# Fitting an antibody to an acidic helix

A glutamate, flanked by other acidic and hydrophobic side chains, projects from a helix of the target, a DUF1801 domain-containing protein from Bacteroidota. The binder is an antibody Fv. All structures and binding outcomes here are computed, not measured.

Target: MNEALTGFYFQKTEPQQSCLLALRDIILNCHNSIEETLNYGMPLFTYKGKRLCYLWVDKKTQWPYILIVDGDKISHHALQTGNRARMKILPVDPNTDIQIEIIEEIMELAVSYKK

Starting binder: VH: DVQLQESGPSLVKPSQTLSLTCSVTGDDFESKIWSWIRKFPGNRLEYMGYVAQSGRARYNPSLKSRISITRDTSKNQYYLDLNSVTTEDTATYYCANYDLDYWGQGTLVTVSA VL: DIVLTQSPATLSVTPGNSVSLSCRASQSVSDELHWYQQKSHESPRLLIKAASTRMSGIPSRFSGSGSGTDFTLSINSVETEDFGMYFCQQSWYSPFTFGGGTKLEIK

Computed backbone of the complex, before any changes:
Amino acid sequence: MNEALTGFYFQKTEPQQSCLLALRDIILNCHNSIEETLNYGMPLFTYKGKRLCYLWVDKKTQWPYILIVDGDKISHHALQTGNRARMKILPVDPNTDIQIEIIEEIMELAVSYKK
Amino acid sequence: DVQLQESGPSLVKPSQTLSLTCSVTGDDFESKIWSWIRKFPGNRLEYMGYVAQSGRARYNPSLKSRISITRDTSKNQYYLDLNSVTTEDTATYYCANYDLDYWGQGTLVTVSA
Amino acid sequence: DIVLTQSPATLSVTPGNSVSLSCRASQSVSDELHWYQQKSHESPRLLIKAASTRMSGIPSRFSGSGSGTDFTLSINSVETEDFGMYFCQQSWYSPFTFGGGTKLEIK
Repeated sequence: MNEALTGFYFQKTEPQQSCLLALRDIILNCHNSIEETLNYGMPLFTYKGKRLCYLWVDKKTQWPYILIVDGDKISHHALQTGNRARMKILPVDPNTDIQIEIIEEIMELAVSYKK
Repeated sequence: DVQLQESGPSLVKPSQTLSLTCSVTGDDFESKIWSWIRKFPGNRLEYMGYVAQSGRARYNPSLKSRISITRDTSKNQYYLDLNSVTTEDTATYYCANYDLDYWGQGTLVTVSA
Repeated sequence: DIVLTQSPATLSVTPGNSVSLSCRASQSVSDELHWYQQKSHESPRLLIKAASTRMSGIPSRFSGSGSGTDFTLSINSVETEDFGMYFCQQSWYSPFTFGGGTKLEIK
């Protein structure tokens, strides 16, 4: 983890910090070719150089969420569109157990729809 | 275009393992998710499961721990193993992509003593 | 598991007439309901994706409608090549499930 990413994760307060770090680990473990960088102040995860998702925090709910770049190609009951044209989010309650299998399913779909 | 083809034995004895291979051409095998489906006598279809890019598989709970789906990216192949078969496992077995818009021809596997 | 109930089980029709096939889900599957045709000795063929999206190469006489729990496949002016089995399938919840099928046969 580089300095910029360390700055993002470790400036968060609990329970956000632990949740975001857990989401990071789950996403990176979905495939060996997934890499992390910081883009526009957000962690960005890529598959072979192509954007999969971002991690962010909703200002109103204070919940972490995974922002899926190709949301328009993925139909999953856990994803929310909101006011977005293409992207979808998976909100994550930082005070409950993370549903790892749902995240894995969504990331597998995100990879499968990349060329 | 994407083509899938099943191969394996057409007859398996009860209590043995049913093993099938699906060969895939015309797609980026490594980046995709691959499925197995079966059709019983009487036209009932059952989604059996899939294998994802990492090799992680997801199975229909109805098959419990009897099923294994694996993949070999170097051969563009993925596999079905169904353990401890009974005559109730007699079906036509299909390989397909995740979206189920490309199917193999199907292979009839009969389980009989 | 999501149960998909197709009706009728068998539908006898004279070529040239129109028909509708029903698929009902035990709980909402949003629009993630798909329609397949399977003729004797063939693999299933995807006709309609996501309730209403006709796949490339599928004749315009096939159309799909519905959302949530109630879905319909319509065939305007049935042709002789349309006879066979029709299945609905949902992909909203794991495991994916299929309906029991409707057999479309010549009257």

H: and L: mark heavy- and light-chain residues, numbered sequentially along each chain; unprefixed residues are the target's. That glutamate is Glu108. Each variant builds on the running best, initially the starting binder.

## Variant 1

Problem: Is binding preserved, improved or reduced following H:Q53V/L:E32G/L:W92Y?

Solution: Preserved, the model predicts, so the starting binder stays. In CDR-H2, valine gives up glutamine's hydrogen bond to the Glu108 backbone and rests against Val111 and Ser112. Glycine in CDR-L1 loses a hydrogen bond to Ser75, while H:Glu30 loses its salt bridge to Lys48. L:Tyr92 in CDR-L3 gains a backbone hydrogen bond with His77. Gains and losses may cancel.

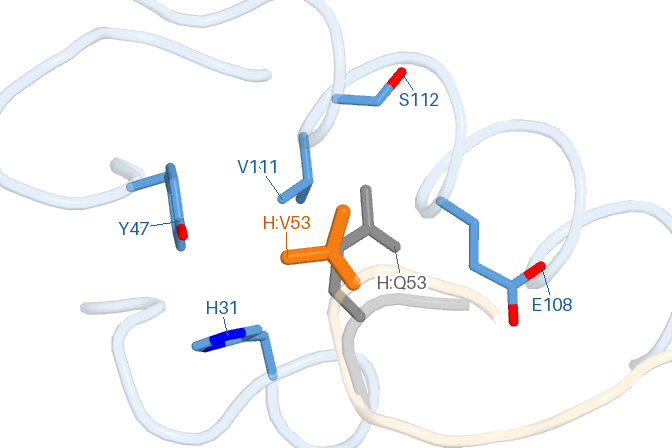
H:Q53V near His31, Glu108, Val111 and Ser112, with the old side chain gray, the new one orange and target residues blue. In every panel, a dashed line is a polar contact in that particular model; the description keeps to bonds found in a majority of the models.

## Variant 2

Problem: Does H:Y50F/H:S54E/L:Y93W affect binding?

Solution: It seems to: predicted binding weakens greatly, and the variant is dropped. The model cannot place it reliably. Phenylalanine lacks the hydroxyl that H:Tyr50 offers Glu108, glutamate brings negative charge toward an acidic helix, and tryptophan enlarges the ring beside His77. Any of these could be responsible.

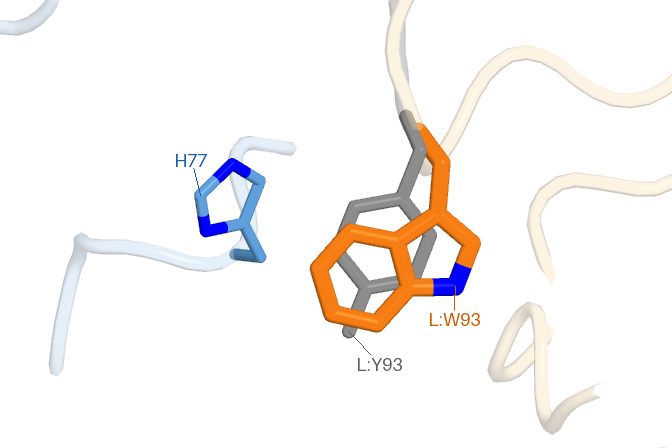
L:Y93W beside His77, with the variant laid onto the earlier design's pose.

## Variant 3

Problem: How does H:D99H/L:E32R/L:W92L compare with the running best?

Solution: It probably underperforms by far in the model and is discarded. The mutations replace the CDR-H3 aspartate bonded to Tyr113, the glutamate bonded to Ser75, and the ring lying along Ser75, His76 and His77. Without a dependable pose, the cause stays unclear.

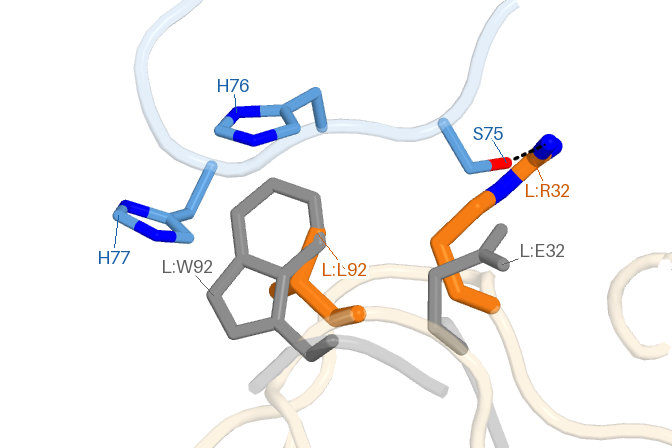
L:W92L and L:E32R near Ser75, His76 and His77.

## Variant 4

Problem: Characterise the binding outcome of H:R58H.

Solution: Severely impaired predicted binding, so arginine stays. In CDR-H2, H:Arg58 forms salt bridges with Glu104 and Glu108. Histidine, shorter and mostly neutral, hydrogen-bonds to Glu108 instead. The H:Arg56 bridge to Glu108 and the H:Asp99 bond to Tyr113 also vanish. This acidic surface apparently needs a long, positive side chain.

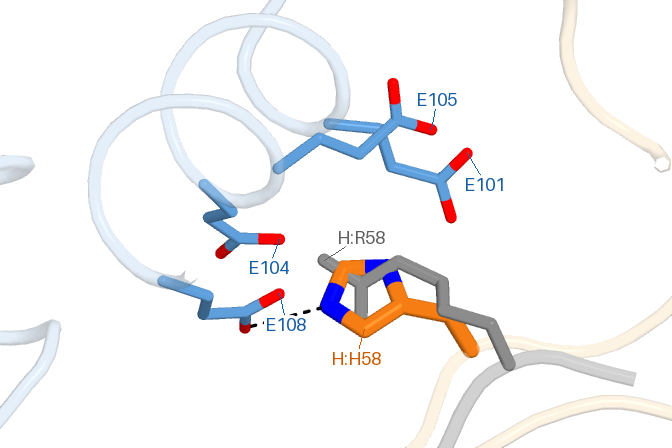
H:R58H facing Glu101, Glu104, Glu105 and Glu108.

## Variant 5

Problem: Is binding preserved, improved or reduced following H:S54W?

Solution: Improved, by prediction, making this the running best. The CDR-H2 serine only grazes Cys30, whereas tryptophan spreads across Cys30, His31, Tyr47, Glu108 and Val111. Its broad ring probably buries a partly hydrophobic patch that serine leaves uncovered.

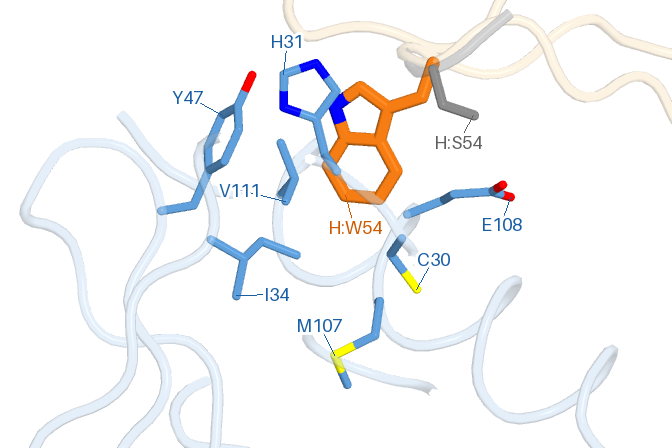
H:S54W among Cys30, His31, Tyr47, Glu108 and Val111.

## Variant 6

Problem: Does H:R56Q/H:Y98F affect binding?

Solution: It seems to: modelled binding weakens sharply, and neither mutation is kept. Neutral glutamine forfeits the H:Arg56 salt bridges to Glu104 and Glu108, although H:Arg58 picks up Glu104. In CDR-H3, phenylalanine retains tyrosine's contact with Leu109. Lost charge is the likelier cause, though it is not isolated.

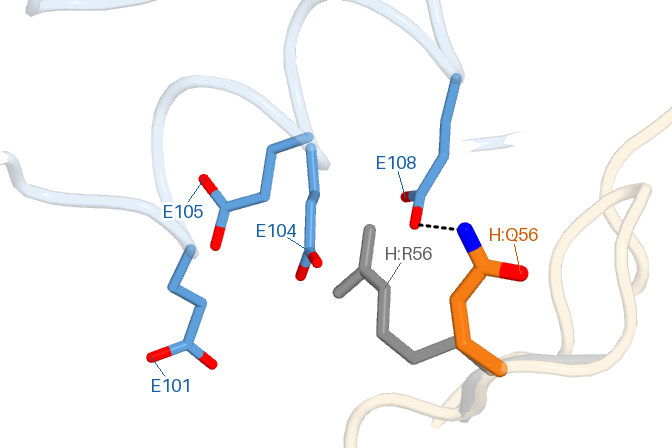
H:R56Q facing Glu101, Glu104, Glu105 and Glu108.

## Variant 7

Problem: How does H:Y50N compare with the running best?

Solution: It probably underperforms, the model suggests, so tyrosine stays. H:Tyr50 now only brushes Glu105 and Glu108, and asparagine makes no lasting contact. Elsewhere, H:Glu30 loses Lys48, while H:Ile33 and H:Gln53 lose interactions with Glu108, despite some new contacts. The tyrosine may help position neighboring loops.

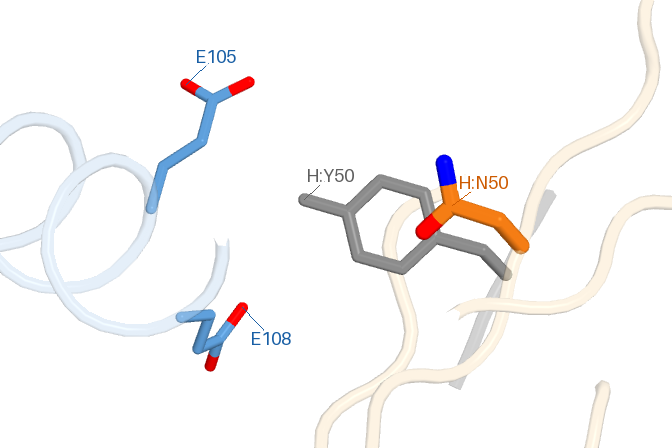
H:Y50N near Glu105 and Glu108.

## Variant 8

Problem: Characterise the binding outcome of H:Y50F/H:Y98N/H:D99P.

Solution: Greatly impaired predicted binding, so the running best stands. No reliable pose emerges. Besides removing the H:Tyr50 hydroxyl, the variant takes away the ring against Leu109 and the carboxylate bonded to Tyr113. Proline could also distort CDR-H3, but these effects cannot be separated.

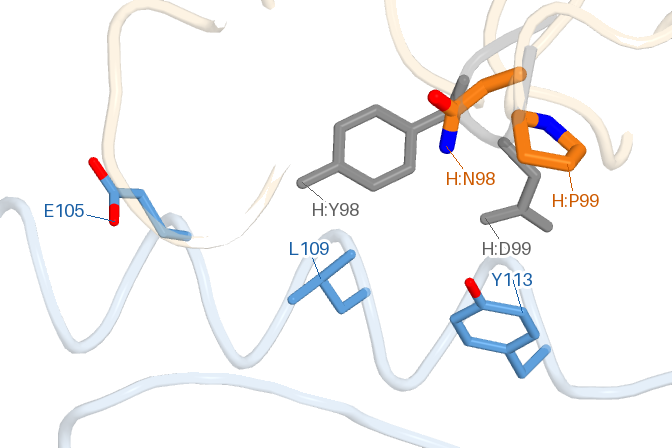
H:Y98N and H:D99P near Glu105, Leu109 and Tyr113.

## Variant 9

Problem: Is binding preserved, improved or reduced following H:A52S?

Solution: Preserved in the prediction, so alanine stays. Serine keeps this CDR-H2 position against Glu108 and adds a hydrogen bond to it. That bond may merely repay the cost of displacing water from the polar groups.

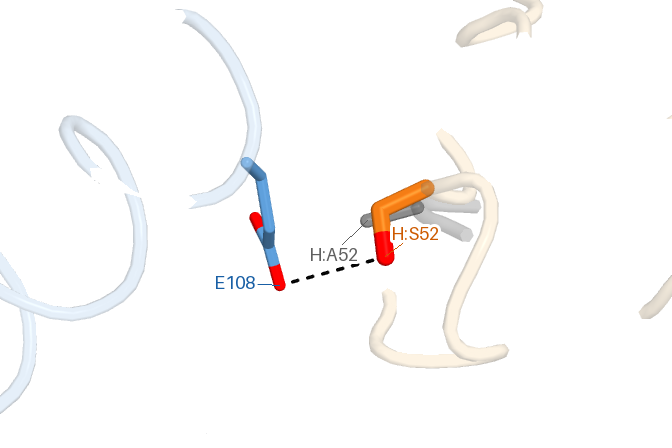
H:A52S beside Glu108.

## Variant 10

Problem: Does H:Q53P/H:W54N affect binding?

Solution: It seems to: predicted binding weakens, and the pair is dropped. Proline touches Val111 but loses glutamine's bond to the Glu108 backbone. Asparagine bonds to the Cys30 backbone and still meets His31, yet abandons Tyr47, Glu108 and Val111. Reduced coverage could explain the loss, as could proline's rigidity.

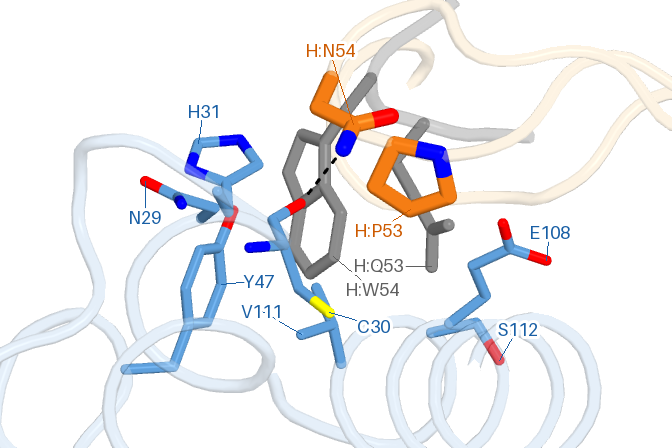
H:Q53P and H:W54N near Cys30, His31, Tyr47, Glu108 and Val111.

## Variant 11

Problem: How does H:Q53V compare with the running best?

Solution: It probably outperforms it in the model and takes its place. Valine sacrifices the bond to the Glu108 backbone but nestles against Glu108, Val111 and Ser112. The H:Glu30 bridge to Lys48 also goes. Compact hydrophobic contact seems worth more here. Variant 1 may have hidden this benefit through its other mutations or its lack of H:Trp54.

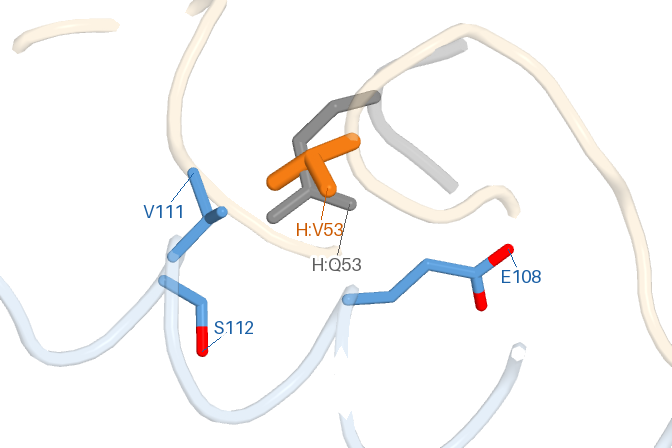
H:Q53V against Glu108, Val111 and Ser112.

## Variant 12

Problem: Characterise the binding outcome of H:S31E/H:A52S/L:W92Y.

Solution: Improved predicted binding, and all three carry forward. In CDR-H1, serine hardly reaches the target, whereas glutamate hydrogen-bonds to Tyr47 and pairs with Lys48. H:Ser52 bonds to Glu108, and L:Tyr92 trades contact with Ser75 for a backbone bond with His77. H:Lys32 and H:Tyr50 gain bonds to the Ser112 backbone and Glu105, respectively. Restoring a partner for Lys48 plausibly helps, but no single mutation can be credited.

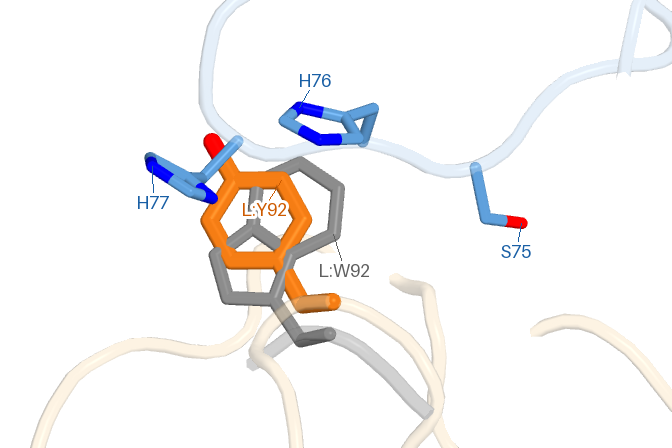
L:W92Y beside Ser75, His76 and His77.

## Variant 13

Problem: Is binding preserved, improved or reduced following L:E32G/L:S91N?

Solution: Improved, the model predicts, giving a new running best. Glycine surrenders glutamate's hydrogen bond to Ser75. In CDR-L3, L:Asn91 engages Ser75 through backbone and side-chain hydrogen bonds, where serine scarcely touched it. Glycine may make room for asparagine, though only the pair's effect is known.

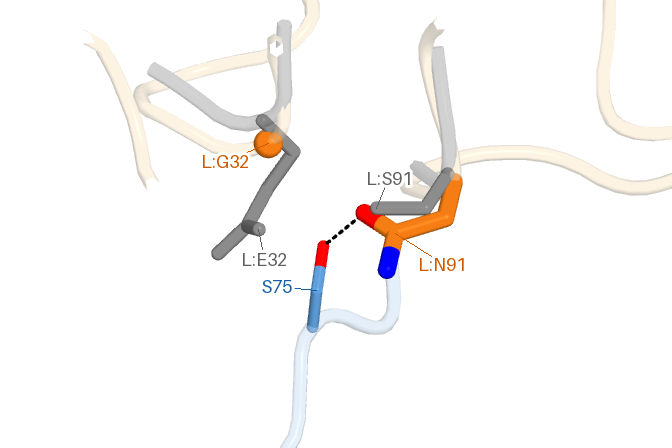
L:S91N and L:E32G around Ser75.

## Variant 14

Problem: Does H:W54S affect binding?

Solution: It seems to: computed binding weakens, so tryptophan stays. Serine bonds to Glu108 but gives up the ring's broad contact, which now includes Ile34 and a hydrogen bond to Tyr47. H:Glu31, H:Lys32 and H:Arg56 each lose a polar interaction too. The ring probably both covers its patch and steadies its neighbors.

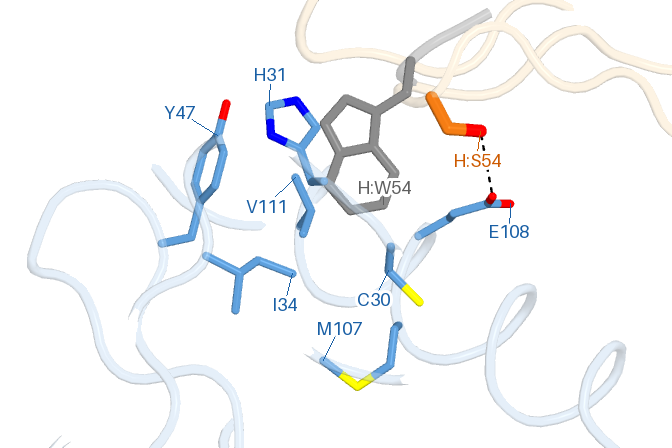
H:W54S among Cys30, His31, Ile34, Tyr47, Glu108 and Val111.

## Variant 15

Problem: How does L:Y92R/L:Y93G/L:S94T compare with the running best?

Solution: It probably underperforms in the model and is set aside. Arginine preserves L:Tyr92's contacts with His76 and His77, including the backbone bond. Glycine removes L:Tyr93's ring from His77, and threonine loses serine's faint touch on Glu105. The missing ring or a looser CDR-L3 may be responsible.

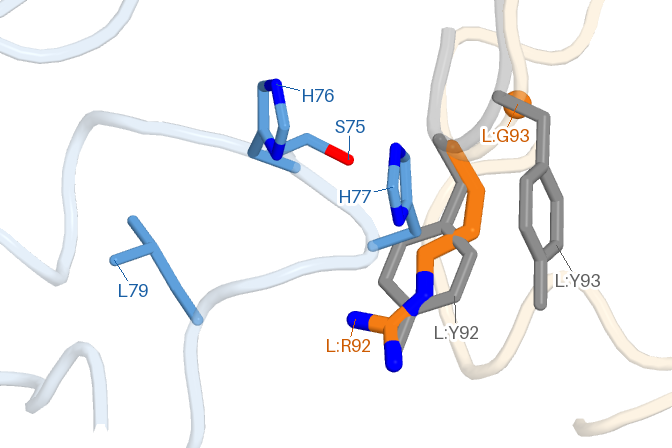
L:Y92R and L:Y93G near Ser75, His76 and His77.

## What this target wants

The best design is variant 13, which carries H:S31E/H:A52S/H:Q53V/H:S54W/L:E32G/L:S91N/L:W92Y. It has a confidently modelled interface and is predicted to bind far better than the starting binder.

Final binder: VH: DVQLQESGPSLVKPSQTLSLTCSVTGDDFEEKIWSWIRKFPGNRLEYMGYVSVWGRARYNPSLKSRISITRDTSKNQYYLDLNSVTTEDTATYYCANYDLDYWGQGTLVTVSA VL: DIVLTQSPATLSVTPGNSVSLSCRASQSVSDGLHWYQQKSHESPRLLIKAASTRMSGIPSRFSGSGSGTDFTLSINSVETEDFGMYFCQQNYYSPFTFGGGTKLEIK

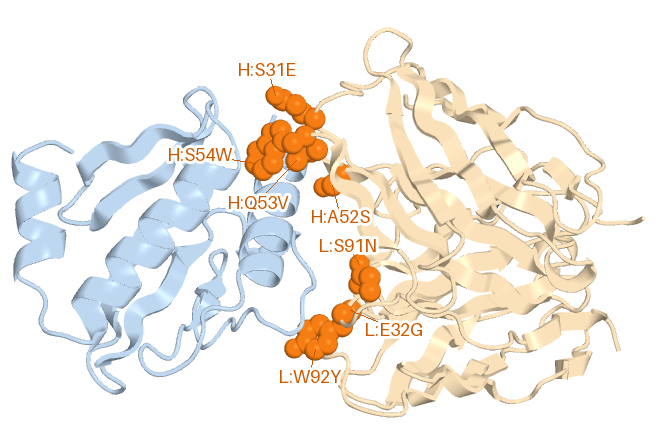
The final complex, with the target pale blue, the binder pale orange and side chains that differ from the start as orange spheres.

The predictions favor long, positive side chains at H:56 and H:58, facing Glu104 and Glu108. They also favor a large aromatic at H:54, covering the patch around Cys30, Tyr47 and Val111, with a compact hydrophobe beside it at H:53. Tyrosine is preferred to asparagine at H:50.

Support is less direct for an acid at H:31 near Lys48, an aromatic at H:98 against Leu109, and aspartate at H:99 for Tyr113. The same holds for L:Asn91 with L:Gly32 at Ser75, and for aromatic rings at L:92 and L:93 along His76 and His77.

The predictions argue against neutralizing the arginines, shrinking H:Trp54 or stripping rings from the CDR3 loops. An extra hydrogen bond, as H:Ser52 shows, need not improve predicted binding by itself.